# Substitutions in a minibinder against Leptospira SixA

The target is the putative phosphohistidine phosphatase SixA from Leptospira.

Target sequence: MKEIHLIRHSKSDWSDTHLKDKERPLSKRGRKNARFLGKYVKKVSFVADVALVSPSIRTSETWKILQSFQNITKDTKIISEIYEAEYSDLLGILRSLSSKINSVVLVGHNPGMEDLANYLLLRNNSDSLFEKFPTSSFISLVTEQKDWADLGRQSCRLKRFWVP

Starting binder: SEITDQLVEDALDPPGFFKFSLRVLVRAGIPVDDLAAAIRRKAKENREEYLRALEEVAREHRQ

Here is the predicted structure of the unmutated complex.
Amino acid sequence: MKEIHLIRHSKSDWSDTHLKDKERPLSKRGRKNARFLGKYVKKVSFVADVALVSPSIRTSETWKILQSFQNITKDTKIISEIYEAEYSDLLGILRSLSSKINSVVLVGHNPGMEDLANYLLLRNNSDSLFEKFPTSSFISLVTEQKDWADLGRQSCRLKRFWVP
Amino acid sequence: SEITDQLVEDALDPPGFFKFSLRVLVRAGIPVDDLAAAIRRKAKENREEYLRALEEVAREHRQ
């Protein structure tokens, strides 16, 4: 059984118009919500085998705050391909994981994150699971696939959905 | 189920996103009756308000 955990970075600060996008830090509100998420991951003793984190400041800071509350994993990798990725790119990254990995955290951006969740989740008959995957939100998906390469459309069930 | 109880518990805290979270759970295929039962088990206050919200979300989903 494989677990896929999706975390959208917390709200970034746009007040300095001279910064490049990757350089934008978390806003004051974003840090507050990241700490709320940090308290939640500690409360549920959240752990994973590996974390794949986008190289932007907002994703790195979000992840750092979470890890300050809970030792989620000892294996954090910065993956440049996550930045501005479409869902198909993210799916490809997940499909390339070693079969020895049973759980992964992906810290990234919309629309790739929400499109990936909508692609993977089994659902009755709706077009989209949700209109927007909020910043600082945390969703967990479970699949019975044995190999990551077999991860496909509507192959996962919802295990967790948390918003700040 | 245990997973359903956890999903509902997470939706109840913080309550400001409760209806948003319920829409996601219903669209994810969790039976409305199971969500209602989980609300009855997990909500300590405002149970009827949460059950009315679930009814509204279920109605929206059917359309």

All structures and outcomes here are computed predictions, not laboratory measurements.

## Round 1: L7G, R27M, A28V

This variant ranks far lower than the starting binder and cannot be placed confidently. In the starting design, L7 on helix 1 lies against the target's L158–R160 strand. On helix 2, R27 hydrogen-bonds to the backbone of target S128 and L129, and A28 touches L158. Glycine and methionine cannot supply the original side-chain packing and hydrogen bonds, respectively.

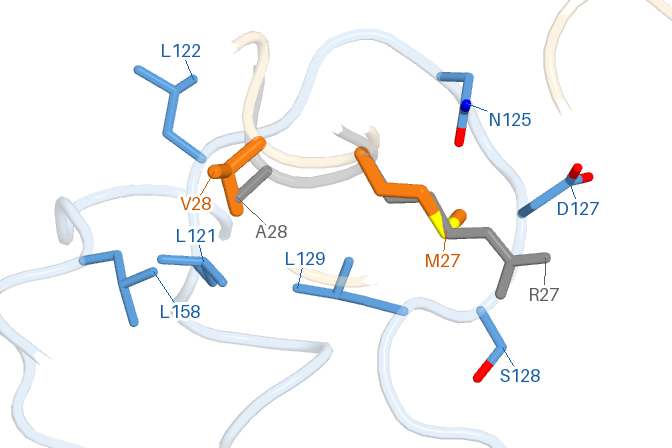
R27M and A28V near target S128, L129 and L158, with old side chains gray, new ones orange and target residues blue. Throughout, dashed lines are the polar contacts of just the one model drawn; the discussion ignores those that don't recur across predictions.

## Round 2: P14N, F20D

The pair is predicted to bind better and becomes the working design. Loop residue N14 keeps proline's contact with target P164 and adds a hydrogen bond to its backbone. On helix 2, D20 trades packing against target P134 and F161 for a salt bridge with K132. Binder F17 picks up both vacated contacts, which may explain why the ring at 20 can be spared.

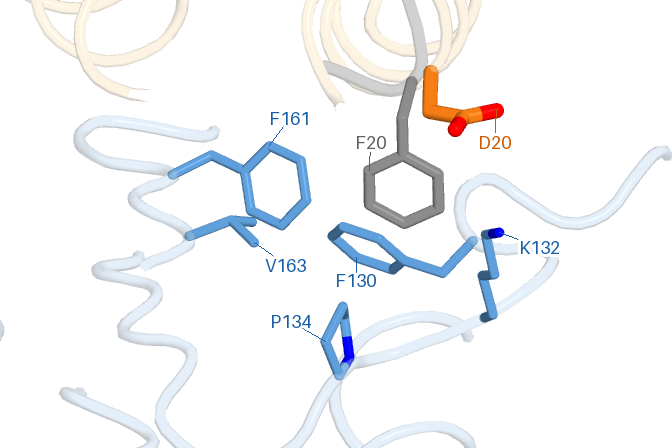
F20D near target K132, P134 and F161.

## Round 3: D13F, F17E, S21V, R27H

These substitutions are predicted to destabilize the complex greatly. F13, on helix 1, exchanges polar bonds to target K43 and W162 for aromatic packing. V21, on helix 2, still meets F161, while H27 loses arginine's salt bridge to E131. E17 keeps only V163, and leaving the nonpolar P134/F161 patch without a ring plausibly hurts.

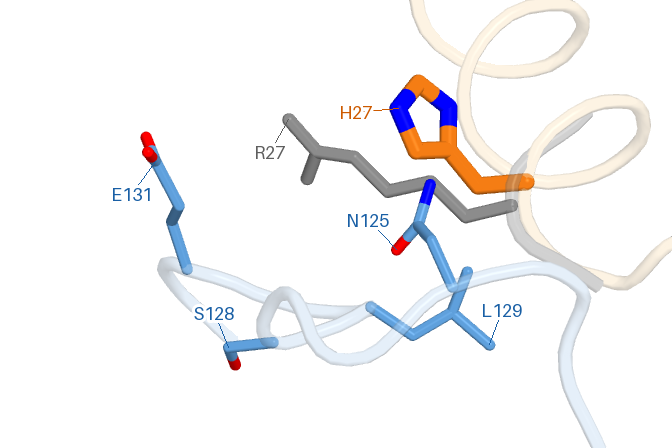
R27H beside target L129 and E131.

## Round 4: D10F, D13E, V24I, A28P

The combination is computed to be highly unfavorable, with no reliable placement. Phenylalanine cannot make the hydrogen bond from D10, on helix 1, to target Y40. E13 lengthens the acid facing K43, I24 adds bulk against F130 and F161, and proline may distort helix 2.

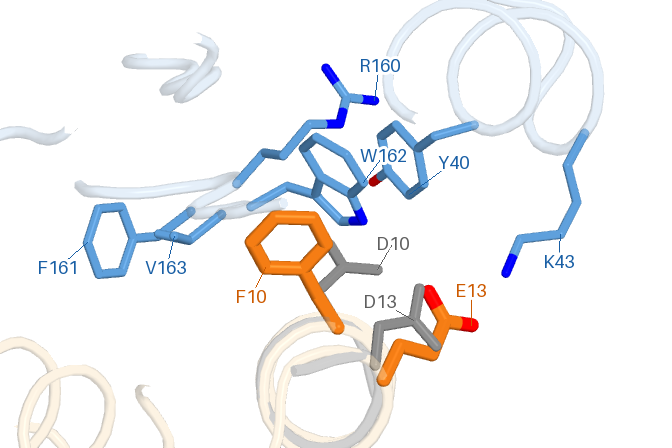
D10F and D13E near target Y40, K43 and W162, overlaid on the earlier pose.

## Round 5: L7N, F17V, S21P, V24I

This set ranks far lower, and its docking is uncertain. N7 is polar where leucine covers the target strand, V17 removes the ring over P134 and F161, and P21 puts proline into helix 2. Any of these, or the larger I24, could contribute.

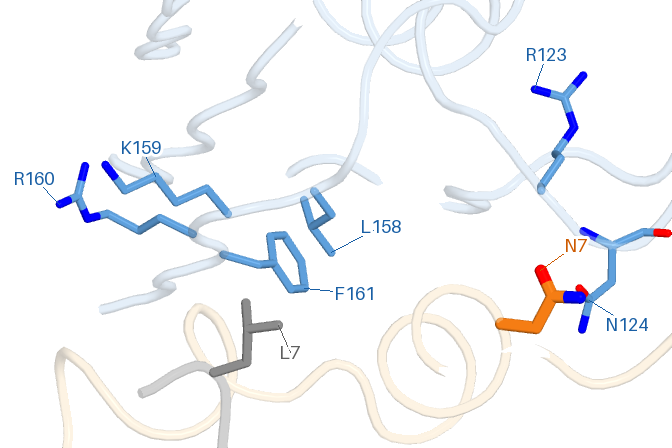
L7N near target L158, K159 and R160, overlaid on the earlier pose.

## Round 6: I3V, A28R

Predicted binding is much worse, and no dependable pose emerges. I3, on helix 1, only grazes target L158 and K159, so trimming it looks mild. A28 sits against target L129, where a long, charged arginine may fit poorly.

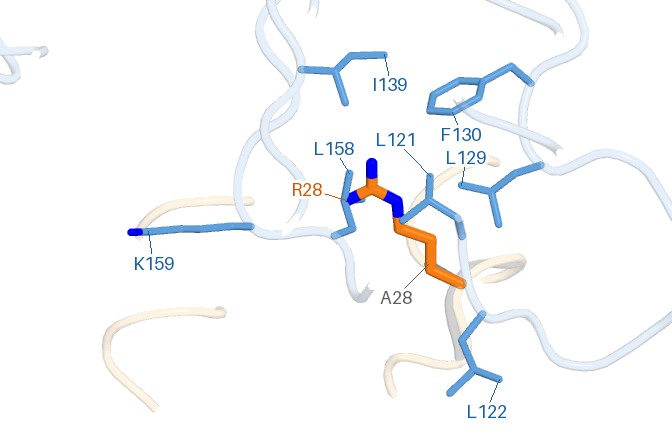
A28R among target L121, L122, L129 and L158, overlaid on the earlier pose.

## Round 7: D10I, F17Y, G29E

The variant falls far down the ranking, with its position on the target unresolved. I10 cannot hydrogen-bond to target Y40, and Y17 adds a hydroxyl to a closely packed ring. E29 replaces a flexible loop glycine that brushes target N124.

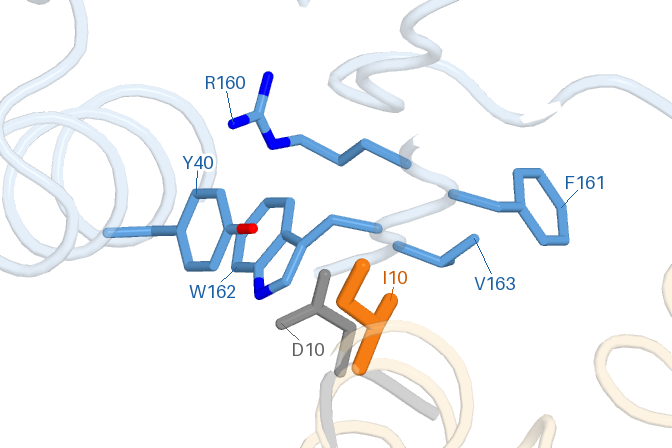
D10I near target Y40 and W162, overlaid on the earlier pose.

## Round 8: N14Q, F17Y

This pair is predicted to bind worse. The longer Q14 touches target V163 and P164 but loses the backbone hydrogen bond. Y17 keeps F161 and V163 while giving up K132 and P134, and binder D13 loses its bond to W162. Even conservative changes seem to upset this loop's fit.

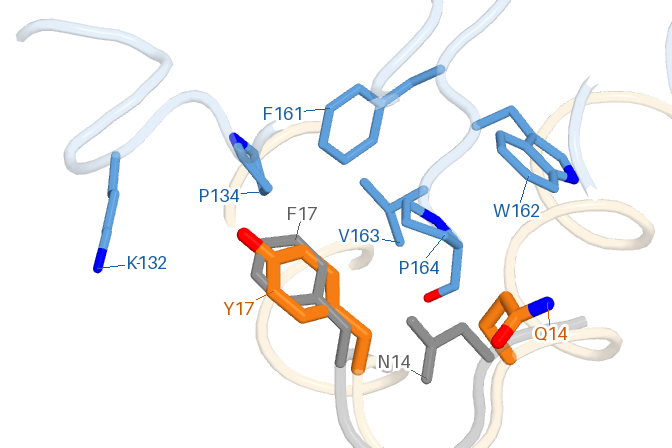
F17Y and N14Q near target P134, F161, V163 and P164.

## Round 9: N14E, L25M, A28V

These changes are computed to be very unfavorable and leave the pose in doubt. Unlike asparagine, E14 has no side-chain donor for the backbone of target P164. On helix 2, M25 replaces a leucine that hardly reaches L158, and V28 adds bulk beside L129.

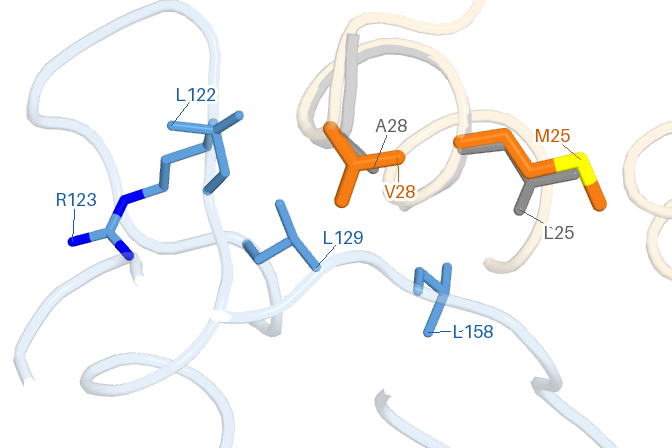
A28V and L25M near target L129 and L158, overlaid on the earlier pose.

## Round 10: D10T, D13Y, N14H, V24I

The design ranks much lower, without a trustworthy docked structure. It replaces the binder side chains that hydrogen-bond to target Y40, W162 and P164, loses the charge facing K43 and enlarges V24. Their separate effects cannot be untangled.

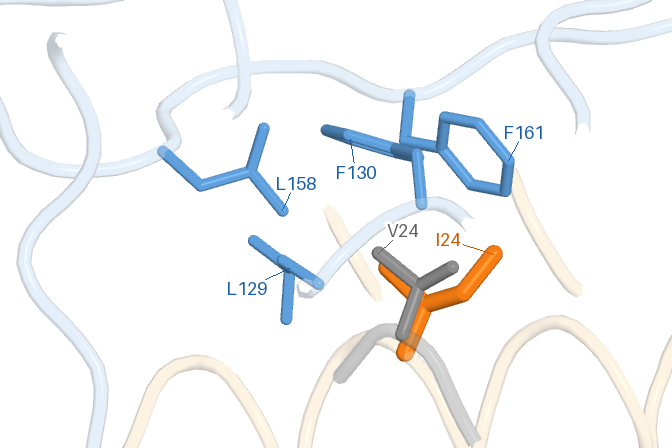
V24I near target L129, F130 and F161.

## Round 11: I3L, D13F, N14S, R27Y

Together these are predicted to stabilize the complex, and they carry forward as the working design. L3 now packs against target K159. F13 gives up aspartate's polar bonds to meet F36, W162 and P164, a nonpolar surface suited to a ring. The small S14 hydrogen-bonds to the backbone of both V163 and P164.

Y27 loses the E131 salt bridge but lies against target N125 and L129, while binder E9 takes over pairing with K43. D13F also appears in round 3, so its surroundings probably matter.

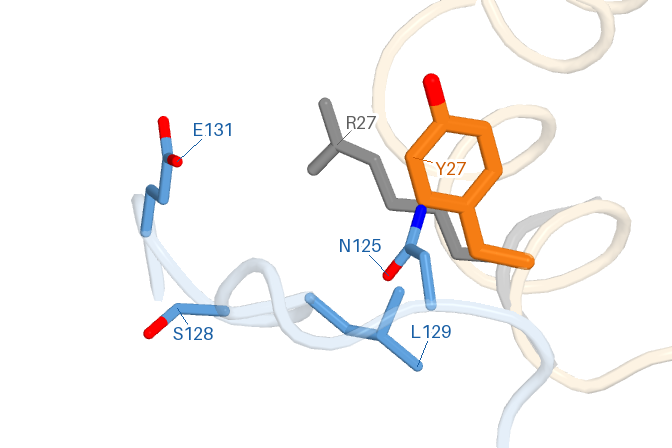
R27Y near target N125, L129 and E131.

## Round 12: S14N, F17N

Binding is predicted to be far worse. N14 keeps serine's backbone hydrogen bonds, and N17 adds one to target P164. However, N17 abandons K132, P134 and F161, and binder D20 cannot cover them with a ring. The added polar contact apparently fails to compensate for the lost packing.

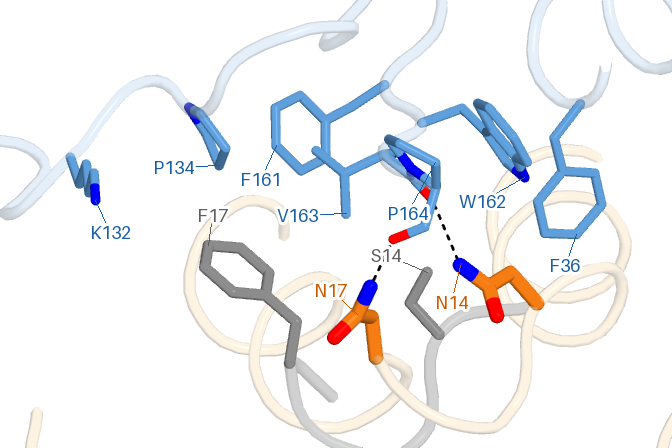
S14N and F17N near target P134, F161, V163 and P164.

## Round 13: Y27R, A28L

The pair is computed to be strongly unfavorable. R27 regains the salt bridge to target E131 but loses tyrosine's packing and its backbone bond to N124. L28 reaches L121 and L129 as well as L158, while binder F13 loses F36 and P164. The larger leucine may shift the whole binder, though it is not tested alone.

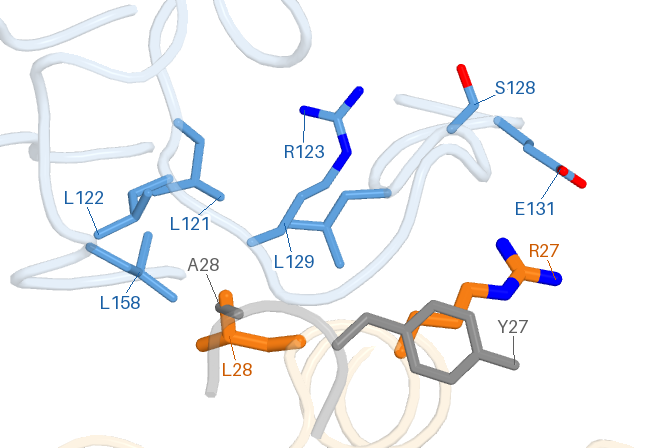
A28L and Y27R near target L121, L129, E131 and L158.

## Round 14: L3I, L25Y

This variant ranks far lower and has no convincing pose. I3 restores the starting residue beside target K159, and Y25 puts a large ring at the fringe of the interface near L158. These modest contacts do not explain so large a drop.

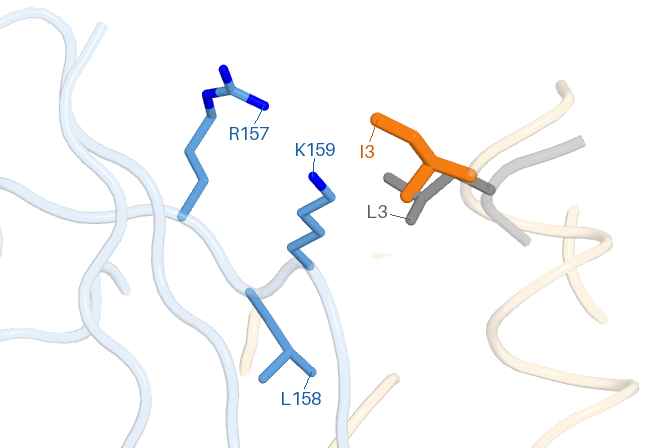
L3I beside target R157, L158 and K159.

## Round 15: F17N, D20F, Y27R

The combination is predicted to bind better and becomes the working design. As in round 12, N17 hydrogen-bonds to the backbone of target P164. This time F20, replacing an aspartate that only skims K132, covers P134, F161 and V163. That contrast suggests asparagine works at 17 when position 20 supplies the ring, although positions 14 and 27 also differ.

R27 retains only its L129 contact, and binder Q6 gains hydrogen bonds to target R160 and the K159 backbone.

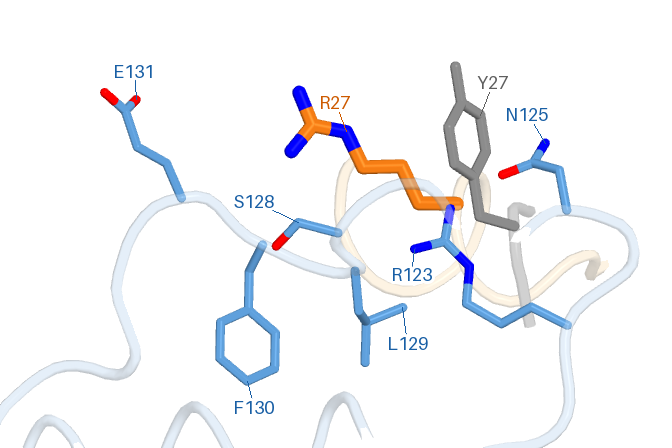
Y27R near target S128, L129 and E131.

## Round 16: D10H, F13Y

A large destabilization is predicted, and the binder's placement is unreliable. H10 removes the negative charge that pairs with target R160 and replaces the hydrogen-bond partner of Y40. Y13 adds a hydroxyl to a ring nestled among F36, K39, Y40, K43 and W162, where room may be limited.

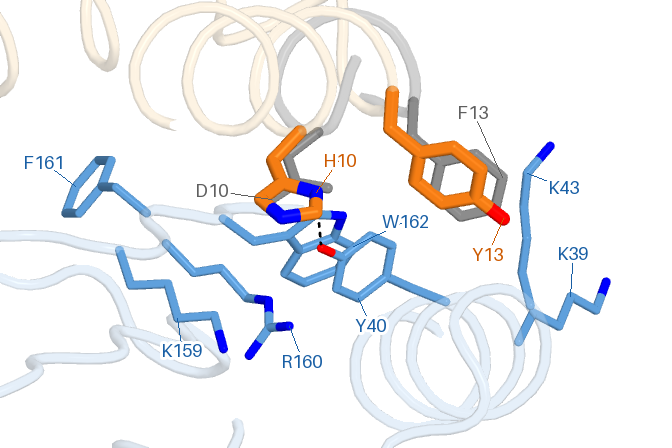
D10H and F13Y near target Y40, K43, R160 and W162, overlaid on the earlier pose.

## Round 17: D10Q, F13Y, F20S

This set ranks far lower, again with uncertain docking. Q10 can form hydrogen bonds but no salt bridge to target R160, and Y13 repeats the added hydroxyl. S20 leaves neither 17 nor 20 with a ring for P134 and F161.

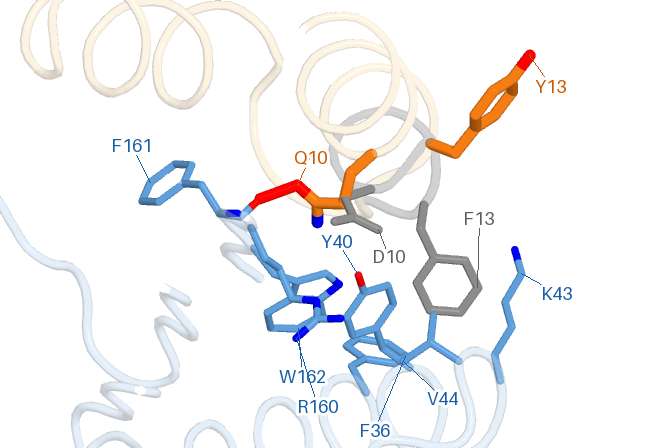
D10Q and F13Y near target F36, Y40, R160 and W162, overlaid on the earlier pose.

## What this target wants from a binder

The round 15 design is the overall best, ranking far above the start with a confidently predicted interface. Its net substitutions are I3L, D13F, P14S and F17N.

Final binder: SELTDQLVEDALFSPGNFKFSLRVLVRAGIPVDDLAAAIRRKAKENREEYLRALEEVAREHRQ

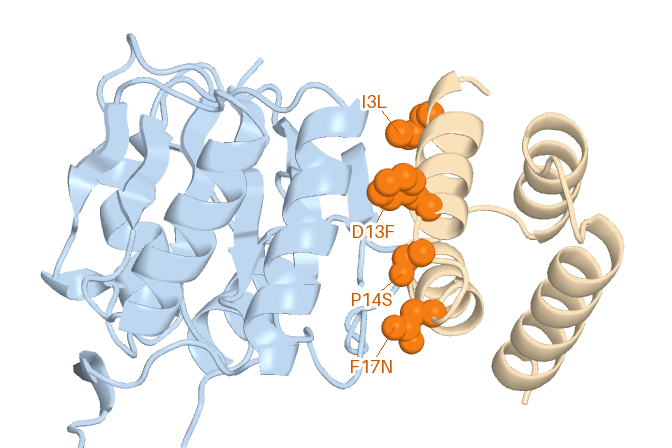
The final complex, with the target pale blue, the binder pale orange and side chains that differ from the start as orange spheres.

Every round changes several residues, so these preferences are inferences. On binder helix 1, the predictions favor leucines at 3 and 7 and glutamine at 6 along the target's L158–R160 strand. They also favor aspartate at 10 for target Y40 and R160, and phenylalanine at 13 against F36, Y40 and W162.

In the binder loop, they favor serine at 14 and asparagine at 17, hydrogen-bonding to the backbone at the target's C-terminal end, provided F20 covers target P134 and F161. On helix 2, compact S21 and V24 meet target F161, and either arginine or tyrosine at 27 can lie against L129.

Avoid leaving both 17 and 20 without an aromatic ring. Variants that replace L7, D10, S21, V24, L25 or A28 all rank far lower, so the predictions favor keeping those binder residues and, in particular, keeping bulk and proline away from position 28.